Nanobody variants against a bacterial thioredoxin-like protein

A helical methionine stood out at the modelled binding site of this target, a bacterial thioredoxin-like fold domain-containing protein, with hydrophobic nanobody side chains gathered around it. Every structure and outcome here is a model prediction, not an experimental result.

Target sequence: MLSIKVLGPGCANCRKLEEVAREAVAATGVEAEIAKVTDMQQIIAYDVLKTPGLVINDKLVSSGRIPTPASVAEWIRAAA

Starting nanobody: ELQLVESGGGLVQAGGSLTVSCAASGDISGIDFMGWSRQAPGKERELVAEILSDGSTKYADTVKGRFTISRDNAKNTLYLQMNSLKPEDTAMYYCAALKQSGDIGRFHWGQGTQVTVSG

Computed backbone of the complex, before any changes:
């Protein structure tokens, strides 16, 4: 099961990134768990400089922007 | 541009107390979070204390009961009062802020101030 985390304090772009991630998971058919990370100690541990951040299997793959569902789907398939 | 400058570090004996300060200057708008992180040589950075815009505070278990974070909004200065210091508290102490501009947050870090606990 793939682990996907959305890092950030719950801003509008953080919520949109979560929607994009759910759409990408659905598109790939890969079994994944999506979680929101709002705890600052956990966010800082990923060395992220900007929010929102996207983490797949403990690797930061995007920050400070909303990637396309297609891009996220490719990252999901590569990590599966 | 937001700037963070730490001061107040130094050498202190185990069991002693020390206060470090972080002066914020420049564009201080949009700060949601401020906190203190520390890093000792060869170790990962640890967030030891944080204060949110609503005034709520949070501490790492390693420092709970010994450290107190506070903020003086009139001086735009963040403080960390450290009591009952141990050699394990020896580290570079960094001030951190998360500044929102629209819906994109950016972390800002100071240069750090060294705290050394002997004994």
């Amino acid at each position: 099961m793939l682990s996907i985390k959305v890092l950030g304090p719950g801003c509008a772009n953080c919520r949109k990134l979560e929607e994009v991630a759910r759409e990408a998971v659905a598109a790939t058919g890969v079994e994944a768990e999506i979680a929101k990370v709002t705890d600052m100690q956990q966010i800082i541990a990923y060395d992220v400089l900007k929010t929102p951040g996207l983490v797949i299997n403990d690797k930061l793959v995007s920050s400070g922007r909303i990637p396309t569902p297609a891009s996220v789907a490719e990252w999901i398939r590569a990590a599966a | 541009e937001l700037q963070l400058v730490e001061s107040g570090g130094g050498l202190v004996q185990a069991g002693g107390s020390l206060t470090v300060s972080c002066a914020a200057s420049g564009d201080i708008s949009g700060i949601d979070f401020m906190g203190w992180s520390r890093q000792a040589p060869g170790k990962e950075r640890e967030l030891v204390a944080e204060i949110l815009s609503d005034g709520s505070t949070k501490y790492a278990d390693t420092v709970k009961g010994r450290f107190t974070i506070s903020r003086d909004n009139a001086k735009n200065t963040l403080y960390l009062q450290m009591n009952s210091l141990k050699p394990e508290d020896t580290a570079m102490y960094y001030c951190a802020a998360l500044k929102q501009s629209g819906d994109i947050g950016r972390f800002h870090w100071g240069q750090g101030t060294q705290v050394t606990v002997s004994g």

Numbering is sequential along each chain, not an antibody scheme, and all mutations are the binder's. At the start, binder F33, L47 and F107 met that methionine, target M40, while the CDR3 backbone hydrogen-bonded to target L49 and T51. Each round was compared with the baseline, the best design up to that point.

Round 1 combined R106K and F107R in CDR3. All told, the variant was predicted to bind more weakly. Binder R106 had sat near the like-charged target K50, while F107 had nestled against target M40, I43, I44, V48 and L49. The variant could not be placed reliably, plausibly because charged arginine suited that hydrophobic patch poorly, though neither mutation was isolated here.

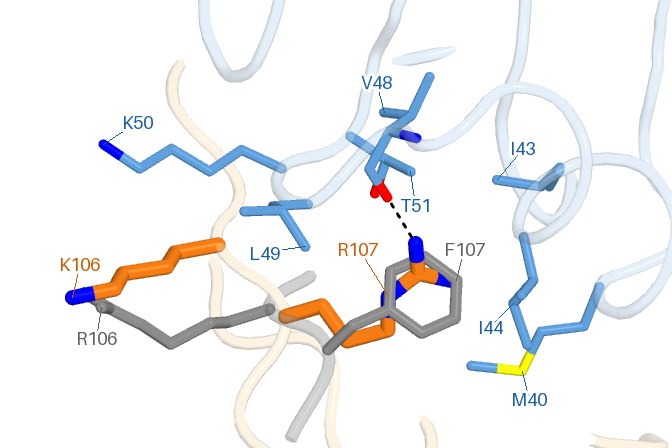
R106K and F107R near target M40, I44, L49 and K50, with old side chains gray, new ones orange and target residues blue. Here and below, any dashes link polar atoms that lie close in one sampled model; only those that persist from model to model count as bonds in the text.

Round 2 tried S101Y in CDR3. Our calculations indicated that it was roughly neutral toward complex formation. Neither serine nor tyrosine kept a lasting contact with the target. Binder R106 lost its close approach to target K50 without evident benefit, and the starting design remained the baseline.

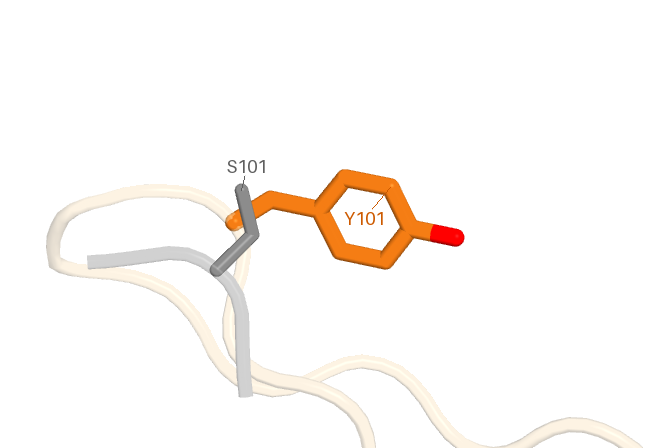
S101Y, with no target residue close enough to be drawn.

Round 3 paired Q100M and I104L in CDR3. With these, predicted binding came out stronger than for the baseline, and both were carried forward. Binder Q100 had grazed target P9 and T51, whereas methionine held no steady contact. Leucine rested on target G64 as isoleucine had, and binder D103 gained packing against target C11. The loop may have settled differently, but neither mutation could be credited alone.

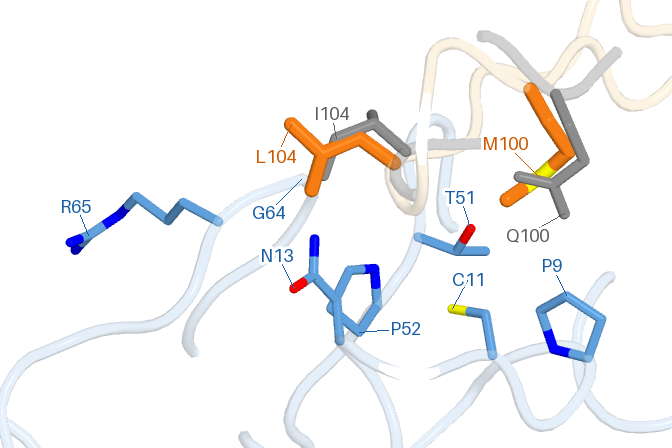
Q100M and I104L near target P9, C11, T51 and G64.

Round 4 brought K58F in CDR2 and D103N in CDR3. The takeaway was that predicted binding deteriorated sharply. Binder K58 had formed a salt bridge with target D39, and binder D103 had lain against target C11, A12 and N13, at the start of a helix, where negative charge is often welcome. No dependable complex emerged, and losing either charge could have been responsible.

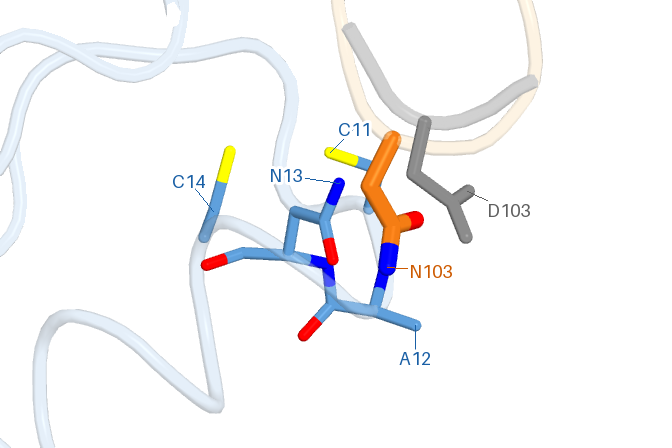
D103N, laid onto the earlier design's pose, near target C11, A12, N13 and C14.

Round 5 made D32W and F33V in CDR1. All told, this variant bound more weakly in the model. Binder D32 had lacked a steady partner, but F33 had leaned on target M40. Valine may have been too short to reach it, although the variant's placement was uncertain and the bulky tryptophan could also have interfered.

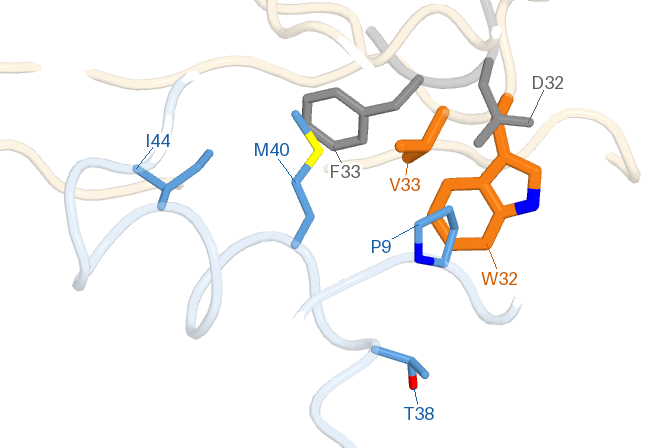
D32W and F33V near target P9, T38, M40 and I44.

Round 6 tested F33W alone. Our calculations indicated that it strongly favored complex formation, and it joined the baseline. Where phenylalanine had packed only against target M40, tryptophan reached I44 as well. The broader ring presumably covered more of the helix's hydrophobic face.

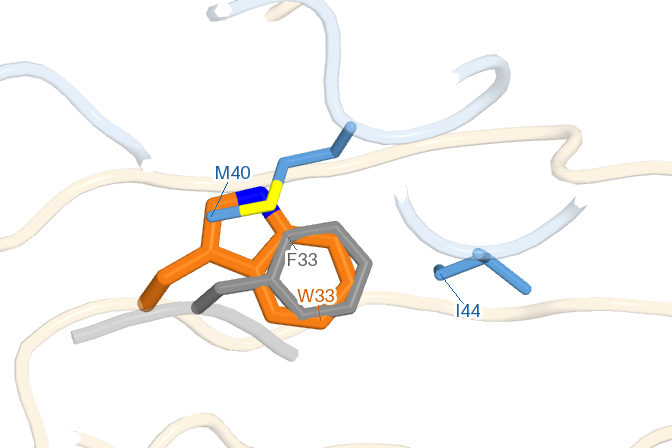
F33W beside target M40 and I44.

Round 7 combined M100W and G105S in CDR3. With this pair, computed binding came out far weaker than for the baseline. Binder M100 had held no steady contact, while G105 had hydrogen-bonded through its backbone to target T51. The variant found no convincing fit, perhaps because a side chain at binder position 105 disturbed that pairing, though tryptophan's share was unknown.

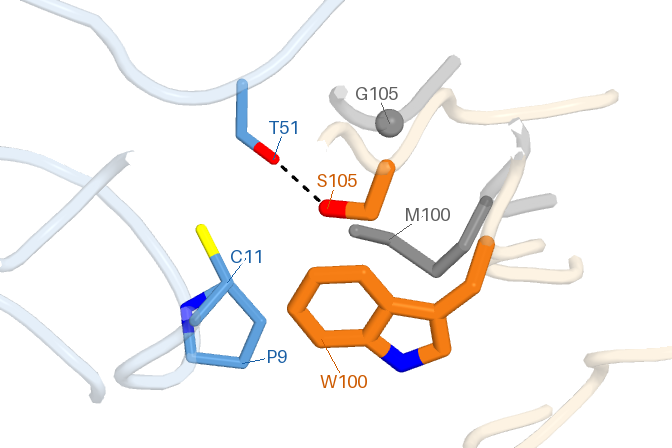
M100W and G105S near target P9, C11 and T51.

Round 8 tried G105A alone. The takeaway was a steep fall in predicted binding. One added methyl group left the model without a reliable arrangement, where glycine had bonded to target T51. Glycine probably allowed a close approach, or a backbone conformation, that other residues could not match.

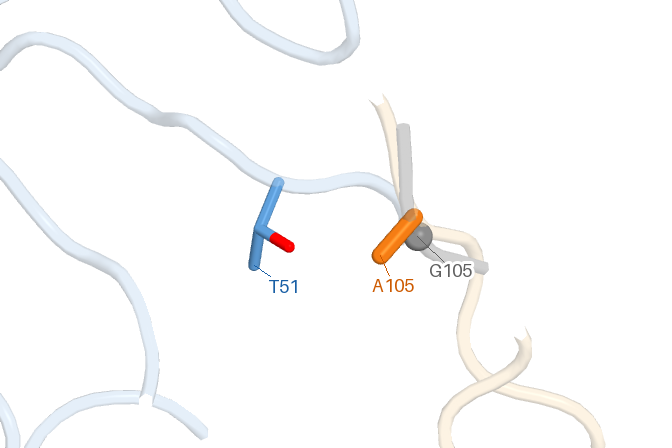
G105A beside target T51.

Round 9 introduced L104D in CDR3. All told, the variant was expected to bind more weakly. Leucine had brushed target N13, T51, P52, G64 and R65, whereas aspartate made a hydrogen bond to N13. That bond may not have repaid the cost of drawing a charged group partly out of water.

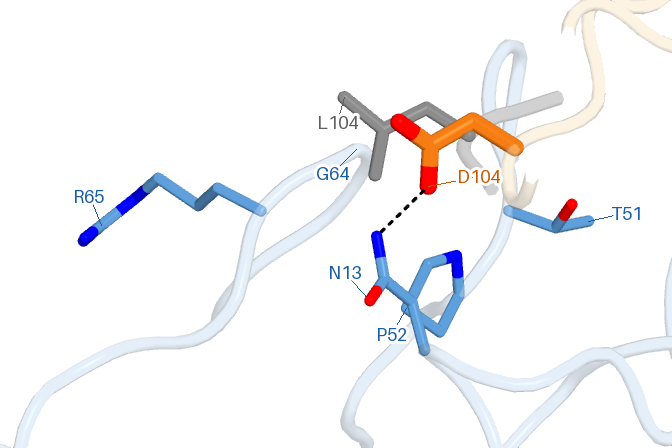
L104D among target N13, T51, P52, G64 and R65.

Round 10 tested R106K by itself. Our calculations indicated little effect on complex formation, and arginine stayed. Both long, basic side chains lay against target K50. This pointed to F107R as the likelier cause in round 1, although the baseline had since changed.

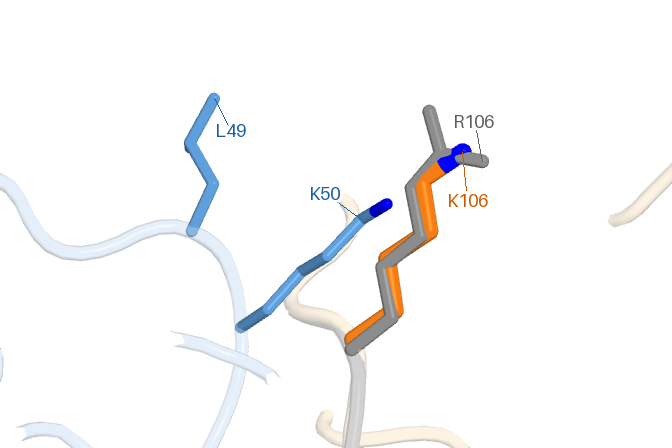
R106K beside target L49 and K50.

Round 11 joined W33M in CDR1 with L98P in CDR3. With both, predicted binding came out much weaker than for the baseline. Binder W33 had covered target M40 and I44, and binder L98 had lightly touched target P9, M40 and T51. The new contacts could not be trusted. Methionine offered less surface than tryptophan, and proline may have distorted the base of the loop.

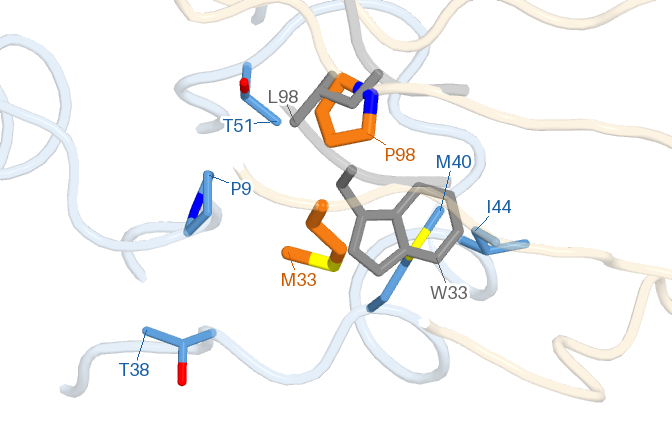
W33M and L98P near target P9, M40, I44 and T51.

Round 12 paired W33F with G105S. The takeaway was that modelled binding deteriorated greatly, leaving no well-defined complex. The first mutation removed the ring that had reached target I44, and the second replaced the glycine bonded to target T51. Rounds 6 and 8 suggested that both contributed.

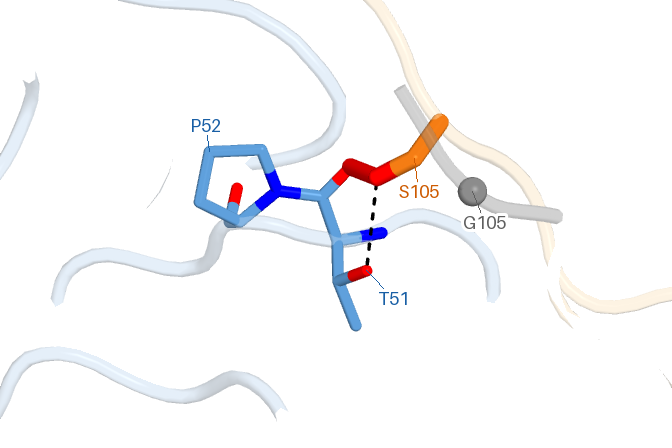
G105S beside target T51 and P52.

Round 13 made G105Q and R106Q. All told, the variant was predicted to bind far more weakly. The original residues had engaged target T51 and K50 respectively, and the variant had no credible placement. Losing glycine could have been enough, so the round said little about the need for charge at binder position 106.

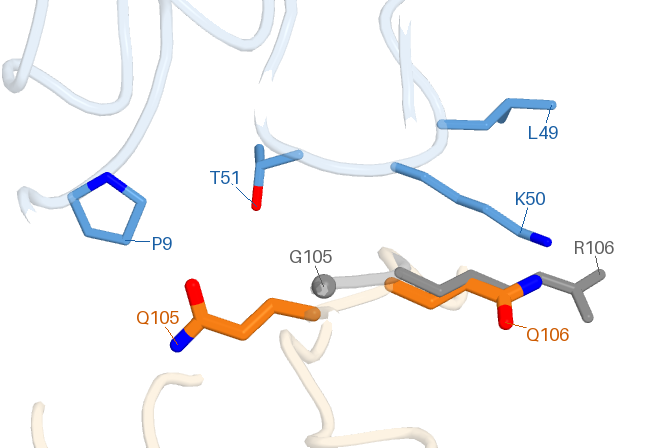
G105Q and R106Q near target P9, L49, K50 and T51.

Round 14 put D103Y and R106F into CDR3. Our calculations indicated that they disfavored complex formation. Phenylalanine kept arginine's packing against target K50. Aspartate had fitted against target A12 and N13, but tyrosine only skimmed N13 and P52. That looser fit was a plausible cause, though it was not tested alone.

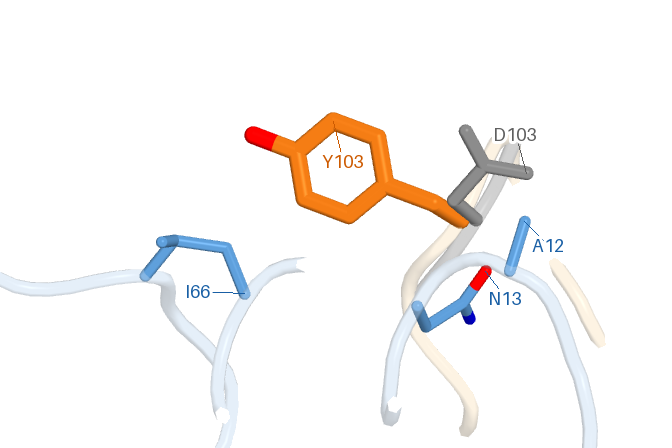
D103Y near target A12, N13 and I66.

Round 15 combined D32Y in CDR1 with L104I in CDR3. With these, predicted binding came out stronger than for the baseline, and both were kept. Tyrosine settled against target P9, where aspartate had made no lasting contact, and aromatic rings often pack well on proline. Isoleucine sat more firmly on target G64 than leucine had in this baseline, and binder L98 gained packing against target M40. Any of these changes could have helped.

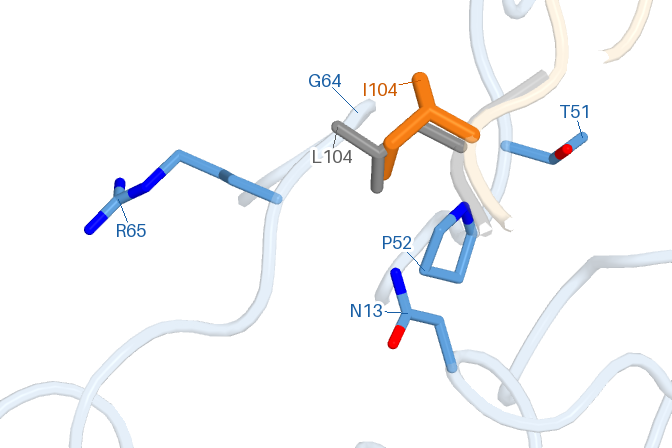
L104I among target N13, T51, P52, G64 and R65.

Round 16 tried T57I in CDR2 with I104V in CDR3. The takeaway was that predicted binding declined. Neither residue at binder position 57 engaged the target steadily. Valine still met target G64, but binder D103 lost its packing against target A12, hinting at a loop shift that could not be assigned to either mutation.

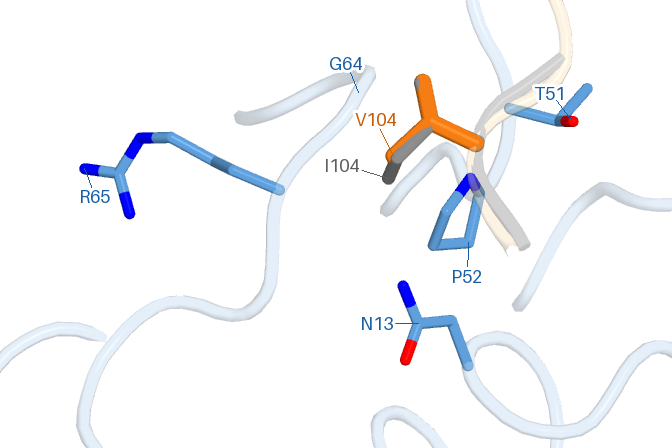
I104V among target N13, T51, P52, G64 and R65.

The best design overall came from round 15 and differed from the start by D32Y, F33W and Q100M, with position 104 back at isoleucine. It was predicted to bind far better than the start, with moderate confidence in its modelled interface.

Final nanobody: ELQLVESGGGLVQAGGSLTVSCAASGDISGIYWMGWSRQAPGKERELVAEILSDGSTKYADTVKGRFTISRDNAKNTLYLQMNSLKPEDTAMYYCAALKMSGDIGRFHWGQGTQVTVSG

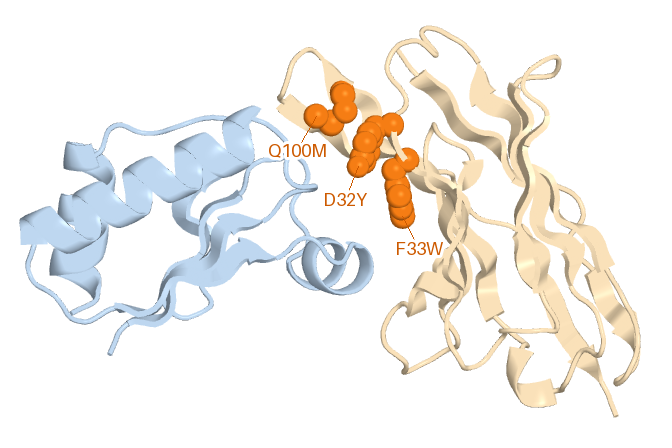
The whole final complex, with the target pale blue, the binder pale orange and the side chains of D32Y, F33W and Q100M as orange spheres.

The predictions favored broad hydrophobic cover of target M40 and I44, supplied by binder W33 and F107 with support from L47, L98 and W109. The clearest single-mutation evidence was for tryptophan at binder position 33 and for glycine at 105, whose backbone paired with target T51. Around that core, the favored design set tyrosine 32 on target P9, lysine 58 opposite target D39, aspartate 103 against target C11 to N13, and isoleucine 104 on target G64, although those choices rested on paired mutations. Arginine and lysine served about equally at binder position 106. The predictions argued against replacing the glycine or placing aspartate at 104 and, less directly, against shrinking residue 33 or putting a charge at 107.